# Side-chain preferences of a minibinder against nucleoid-associated protein F4038_02990

The target is the nucleoid-associated protein F4038_02990 from the Terrabacteria group, and the sequence used here may represent one domain of it.

Target sequence: MFRPARSNKTRGQGVAGAGGFSPDMLRRAQELQTQLAEAQDELKEATVEASVGGGVVSVRLGGDHKLREVTIDPDVVDPDDTEMLQDLILAAVNEAQDRLEEMQQERMSGLTDGLSLPGLQ

The binding site follows a target helix from E83 to Q105 and takes in neighbouring strand and loop residues. V52, G53, V56, V76, M84, L88 and A91 supply a nonpolar surface, accompanied by many acidic residues, including D75, E83, D87, E95, D98 and E101.

The binder is a helical miniprotein of 83 residues.

Starting sequence: SLEEEIKEVMKLIEEGKLEDPAEVKAYMAAGEKALEEKKKMLKEHPESAELKKLVNMLLRLLARLIARLIEVRPKKRAEEANN

Structure prediction before any mutation:
Amino acid sequence: MFRPARSNKTRGQGVAGAGGFSPDMLRRAQELQTQLAEAQDELKEATVEASVGGGVVSVRLGGDHKLREVTIDPDVVDPDDTEMLQDLILAAVNEAQDRLEEMQQERMSGLTDGLSLPGLQ
Amino acid sequence: SLEEEIKEVMKLIEEGKLEDPAEVKAYMAAGEKALEEKKKMLKEHPESAELKKLVNMLLRLLARLIARLIEVRPKKRAEEANN
Repeated sequence: MFRPARSNKTRGQGVAGAGGFSPDMLRRAQELQTQLAEAQDELKEATVEASVGGGVVSVRLGGDHKLREVTIDPDVVDPDDTEMLQDLILAAVNEAQDRLEEMQQERMSGLTDGLSLPGLQ
Repeated sequence: SLEEEIKEVMKLIEEGKLEDPAEVKAYMAAGEKALEEKKKMLKEHPESAELKKLVNMLLRLLARLIARLIEVRPKKRAEEANN
């Protein structure tokens, strides 16, 4: 007796459709998943910038949540008053983090809202 | 005076009275404009202790306003953004 894979009537007719999904719907779901993964990778490479005081402290933050660049105007560097610089750095970094979260939420929300597939769970 | 206005806004922040994000942003825009003006004047008169003091006060104010904005967001902005 050959392998049951040759018993094609059952597999080719009812069993293939028993999951409620056609092969085309599964392929489209896989394409959506690939598009979402590529968009997430692109978001990790994107950067945002934030600055304080017209650029006396500026930061560039990557989508991986790592700082890529910090710029400090020498005129605000005072060894006898480090608290001002600390506050400027904190403000710049925290604002950059907020901007990054907003950018990532808007891009992913717009992508998933525009890419709906029937039966996708 | 500008120095007195800066101190008044700093006091509002310390007392927790700035709760509207739009009002905080308005103070940030005014402070950034004032800072740009004073930084230009300081470049022309780098020896001025008064201009240095005002620039430093404005920088501290702007850092505190950003921190305040973060505190009052997203409670209000998240609701508006979902409209």

Its third helix makes most of the initial contacts, through N56, L59, R60, A63, I66 and I70. Each trial applies a mutation to the incumbent, the best design so far, and is judged against it. All structures and outcomes are computational predictions that have not been tested experimentally.

## Trial 1: L59Y

With L59Y, in its third helix, the binder is predicted to bind better. The leucine rests against target V56, M84 and L88, and the tyrosine keeps these partners while also reaching G53 and V76. The larger ring probably covers this nonpolar patch more completely. The variant becomes the incumbent.

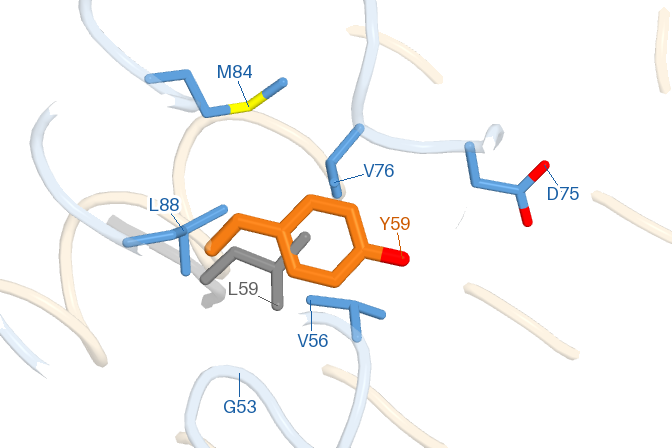
L59Y beside target G53, V56, V76, M84 and L88, with the old side chain in gray, the new one in orange and target residues in blue. In every panel, a dashed line is a polar contact in that particular model; the text follows the consensus of the predictions, so the two can differ.

## Trial 2: A67M

A67M, two turns along the same helix, also improves predicted binding. Alanine makes no consistent target contact, whereas methionine extends to target L90 and A91, which suggests that it fills unused space. Elsewhere, binder R60 moves its salt bridge from target D81 to D87, binder K76 pairs with target E102, and binder L62 loses contact with target G53. M67 is carried forward with Y59.

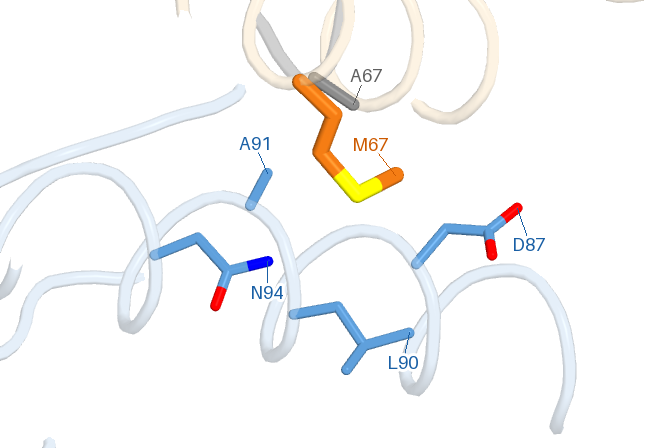
A67M near target D87, L90, A91 and N94.

## Trial 3: M67I

The M67I variant is predicted to bind worse. Isoleucine retains target A91 but gives up L90, although binder R64 now touches target D87. Being shorter and branched near the backbone, isoleucine may follow the target surface less easily than flexible methionine. The incumbent keeps M67.

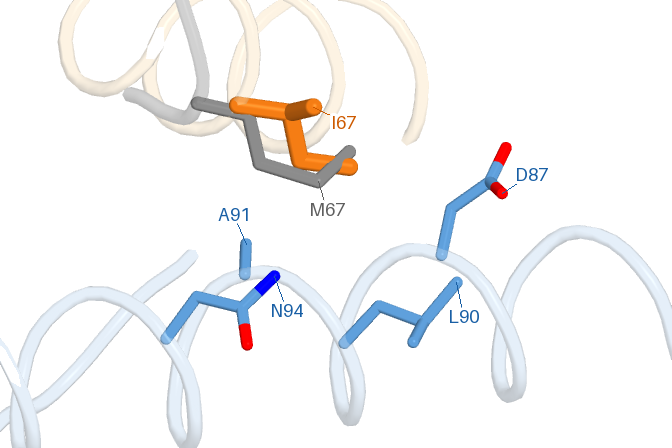
M67I with target D87, L90, A91 and N94.

## Trial 4: I66L

Better binding is predicted for I66L, also in the third helix. Both isomers contact target V52 and A91, and leucine additionally lies against E95. Moving the branch one carbon outward may improve the fit, despite the loss of the contact between binder M67 and target L90 and the salt bridge between binder K76 and target E102. The incumbent is now L59Y/I66L/A67M.

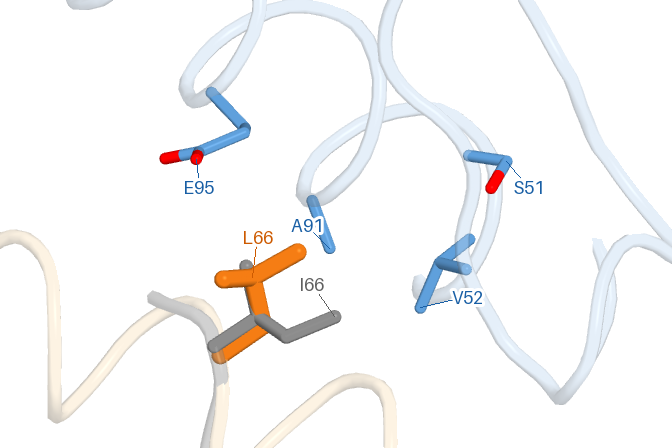
I66L among target S51, V52, A91 and E95.

## Trial 5: A63W

A63W, in the middle of the binding helix, is predicted to bind far worse. The alanine sits against target D87 and L88, but the tryptophan variant cannot be placed reliably on the target, so its contacts are unknown. The likely explanation is that the helices approach too closely here to admit an indole ring. A63 stays.

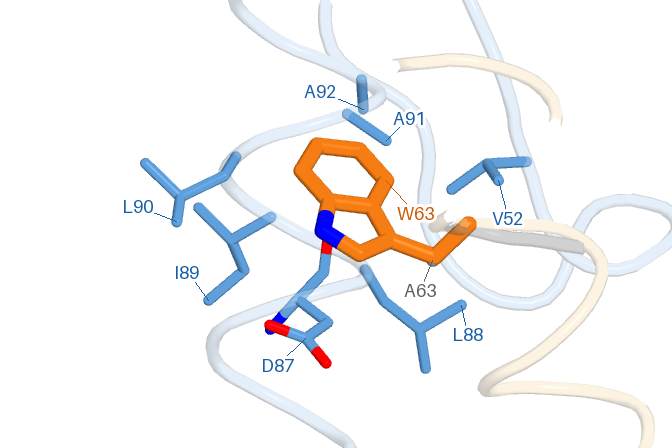
A63W superimposed on the incumbent's pose, near target V52, D87, L88 and A91.

## Trial 6: L66K

Predicted binding is far worse with L66K. Lysine still touches target V52 and E95, forms a salt bridge with the latter and hydrogen-bonds to the S51 backbone, but it lacks leucine's contact with A91. The salt bridges from binder R73 to target E95 and from binder K75 to target D98 also disappear. The new polar contacts apparently cannot repay these losses and the cost of partly burying a charge, and L66 is retained.

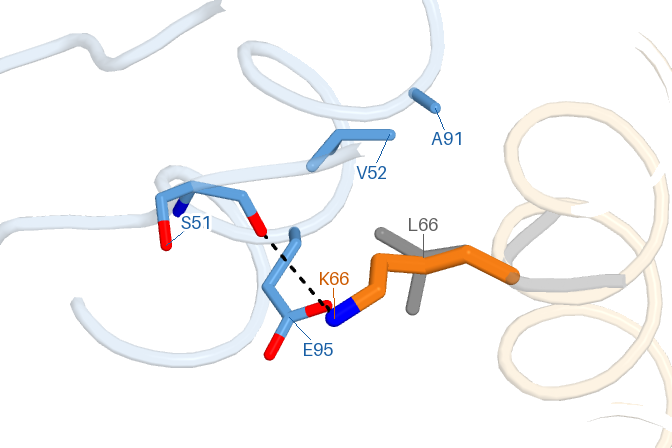
L66K beside target S51, V52, A91 and E95.

## Trial 7: K7E

K7E leaves predicted binding about the same. The position lies in the binder's first helix, where neither lysine nor glutamate maintains a target contact. Reversing a charge this far from the interface seems to matter little, and the mutation is not carried forward.

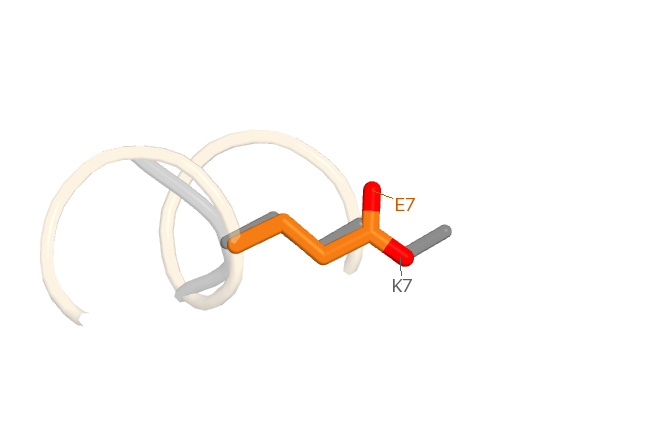
K7E, with no target residue near enough to be shown.

## Trial 8: M67Y

A binder carrying M67Y is predicted to bind far worse. In the incumbent, methionine lies against target D87 and A91; tyrosine leaves both and touches N94 instead. Its rigid ring may be unable to settle where the slender methionine fits, and M67 remains.

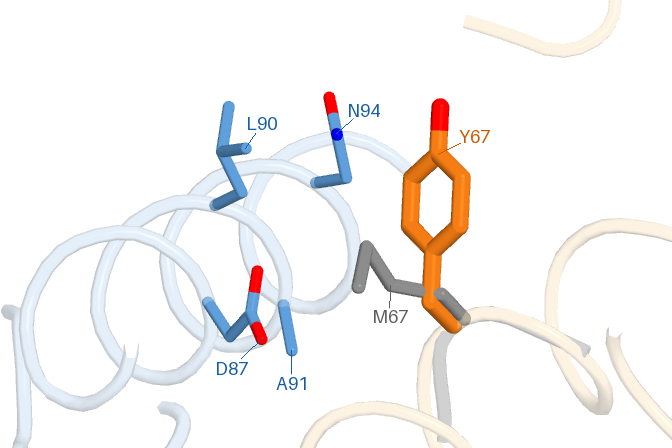
M67Y alongside target D87, L90, A91 and N94.

## Trial 9: L66D

L66D makes predicted binding far worse. Leucine's packing against target V52, A91 and E95 gives way to a carboxylate close to the negative charge of E95. Lost nonpolar contact and repulsion probably outweigh gains elsewhere, which include a hydrogen bond from binder N56 to target D78. Neither charge tested suits position 66, and the incumbent stands.

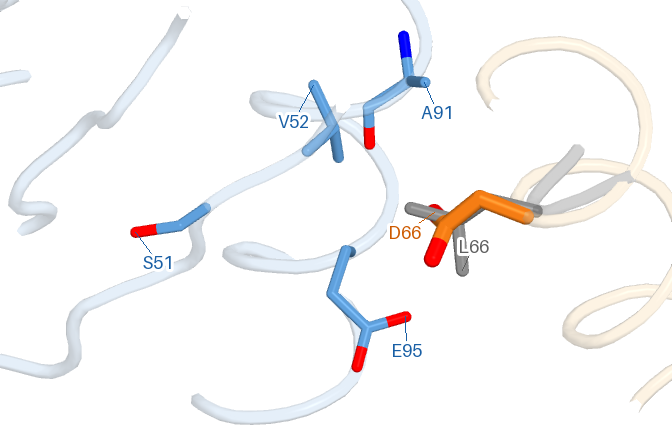
L66D with target S51, V52, A91 and E95.

## Trial 10: Y59R

With Y59R, the design is predicted to bind worse. Arginine preserves the contacts with target G53, V56 and V76 but loses M84 and L88. Although the wider site is acidic, this patch appears to favor a broad ring that reaches the target helix as well as the strand and loops. Y59 is kept.

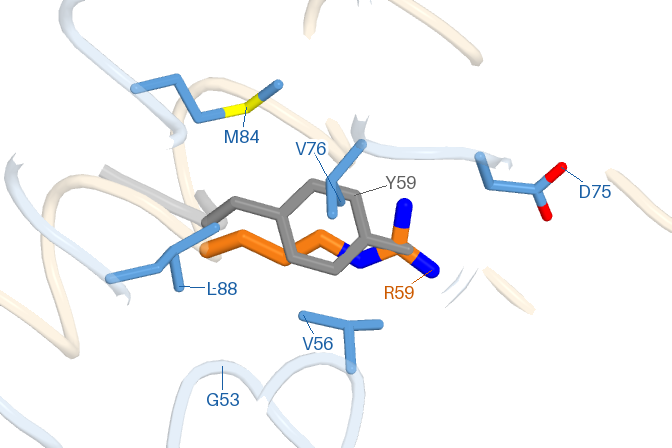
Y59R among target G53, V56, D75, V76, M84 and L88.

## Trial 11: R73N

R73N, in the loop after the binder's third helix, is predicted to bind far worse. Arginine forms salt bridges with target E95 and D98, while asparagine only grazes D98. The shorter, neutral side chain presumably lacks both the reach and the charge to hold this acidic pair. The incumbent retains R73.

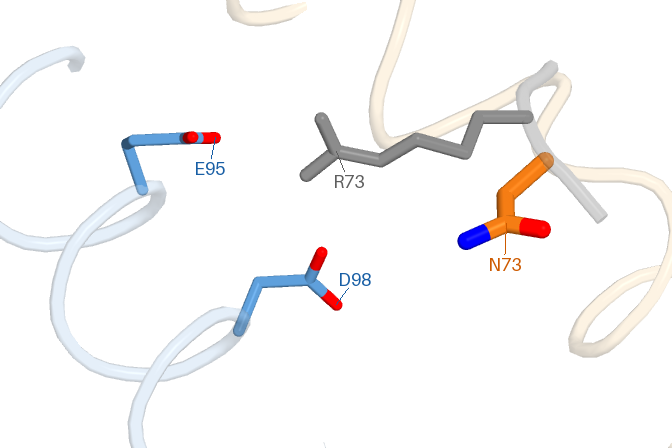
R73N opposite target E95 and D98.

## Trial 12: M67H

Far worse binding is predicted for M67H. Histidine trades methionine's contact with target D87 for one with L90, keeps A91 and hydrogen-bonds to its backbone. These contacts do not explain so large a decline, though a rigid, polar ring may be costly to bury here. M67 again stays.

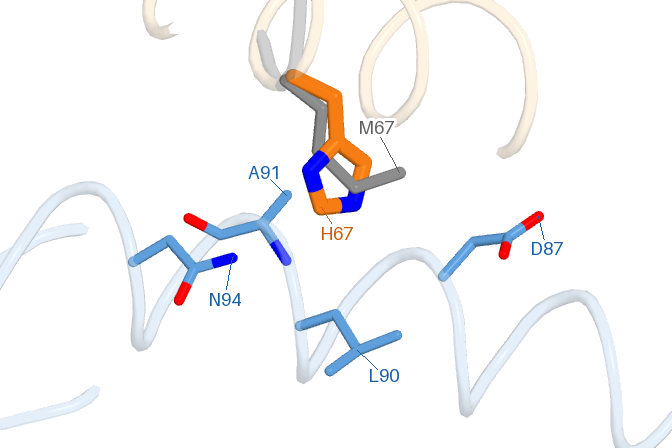
M67H near target D87, L90, A91 and N94.

## Trial 13: K76R

Predicted binding is essentially unchanged by K76R, in the binder's fourth helix. Lysine only brushes target Q105, and arginine makes similarly faint contact with Q105 and E106. The exchange conserves charge at the edge of the interface, which may explain its neutrality. It is not adopted.

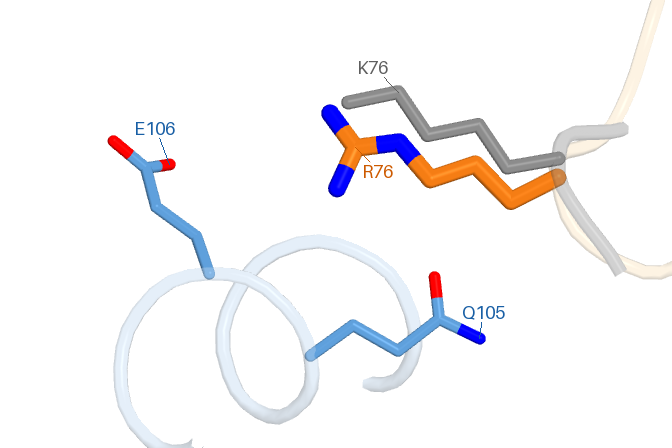
K76R beside target Q105 and E106.

## Trial 14: K52A

K52A, early in the binder's third helix, is predicted to bind far worse. Lysine has only a marginal contact with target D75, yet the alanine variant has no dependable bound arrangement. Longer-range attraction to the acidic target may contribute, but the contacts do not account for the size of the effect. K52 is retained.

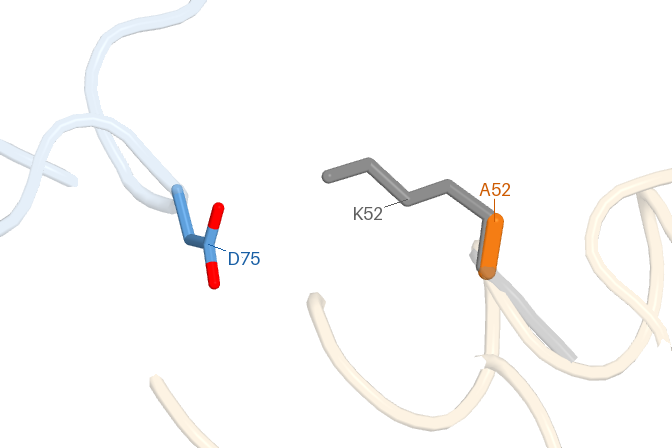
K52A superimposed on the incumbent's pose, near target D75.

## Trial 15: R73A

The prediction for R73A is far worse binding. Alanine cannot reproduce arginine's salt bridges to target E95 and D98, and the variant's position on the target is uncertain. Together with R73N, this suggests that the charged loop residue anchors its end of the interface. The incumbent is unchanged.

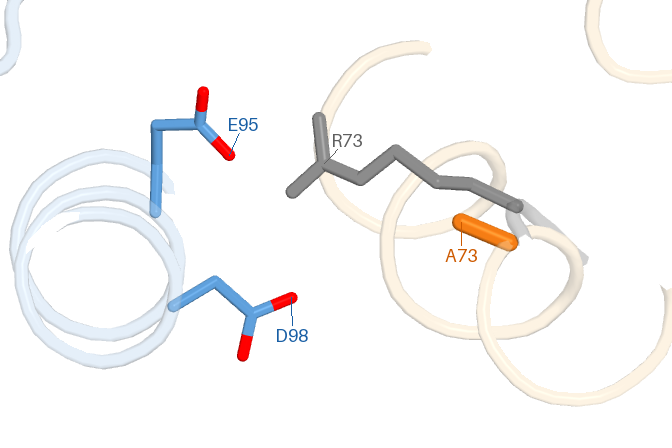
R73A laid over the incumbent's pose, with target E95 and D98.

## Trial 16: K52E

The K52E variant is predicted to bind worse. Lysine's light contact with target D75 disappears, as does the salt bridge between binder R60 and target E83. Both replacements at position 52 are consistent with a useful positive charge. Reversing it does less harm than removing it, however, so charge alone is an incomplete explanation. K52 stays.

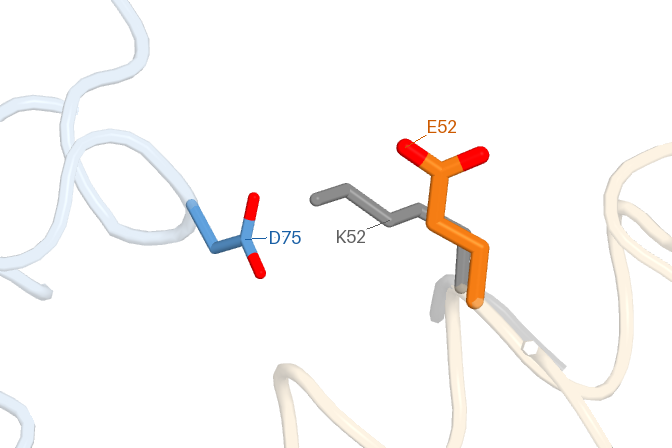
K52E near target D75.

## The final design: L59Y/I66L/A67M

The best design in the series is L59Y/I66L/A67M. It is predicted to bind far better than the starting design, and its interface is modelled with confidence.

Final sequence: SLEEEIKEVMKLIEEGKLEDPAEVKAYMAAGEKALEEKKKMLKEHPESAELKKLVNMLYRLLARLLMRLIEVRPKKRAEEANN

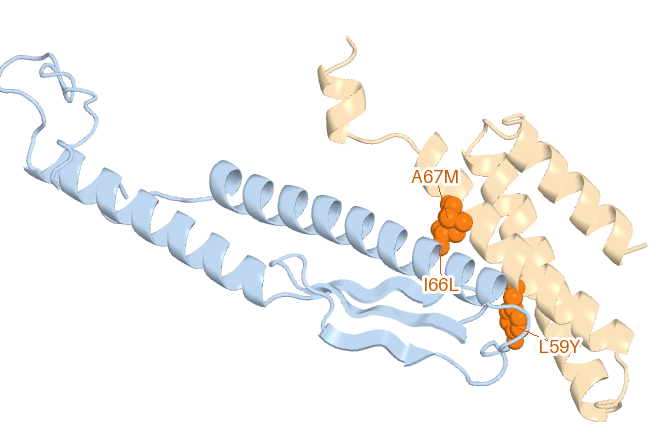
The final complex, with the target in pale blue, the binder in pale orange and the L59Y/I66L/A67M side chains as orange spheres.

## What the target wants from a binder

The predictions favor a helix with a closely fitted, largely nonpolar face. Tyrosine is preferred at binder position 59, where it spans target G53, V56, V76, M84 and L88. Position 63 appears to need a small residue against target D87 and L88. Leucine suits position 66, beside target V52 and A91, and flexible methionine suits position 67, over target D87 and A91. Binder N56, L62 and I70 complete this face, although no trial varies them.

Around that core, the predictions favor positive charges facing the target's acidic residues. The strongest evidence concerns binder R73, which pairs with target E95 and D98. Binder R60 bridges to target E83 and D87, and binder K75 and R77 to target D98 and E101 respectively, but their individual contributions are untested. Lysine is also preferred at position 52 despite its faint contact.

Predicted binding suffers from bulk at position 63, either charge at 66, arginine at 59, isoleucine or the polar rings of tyrosine and histidine at 67, and replacement of K52 or R73. An added hydrogen bond or salt bridge within the core does not, in these models, make up for the loss of a well-fitted nonpolar side chain.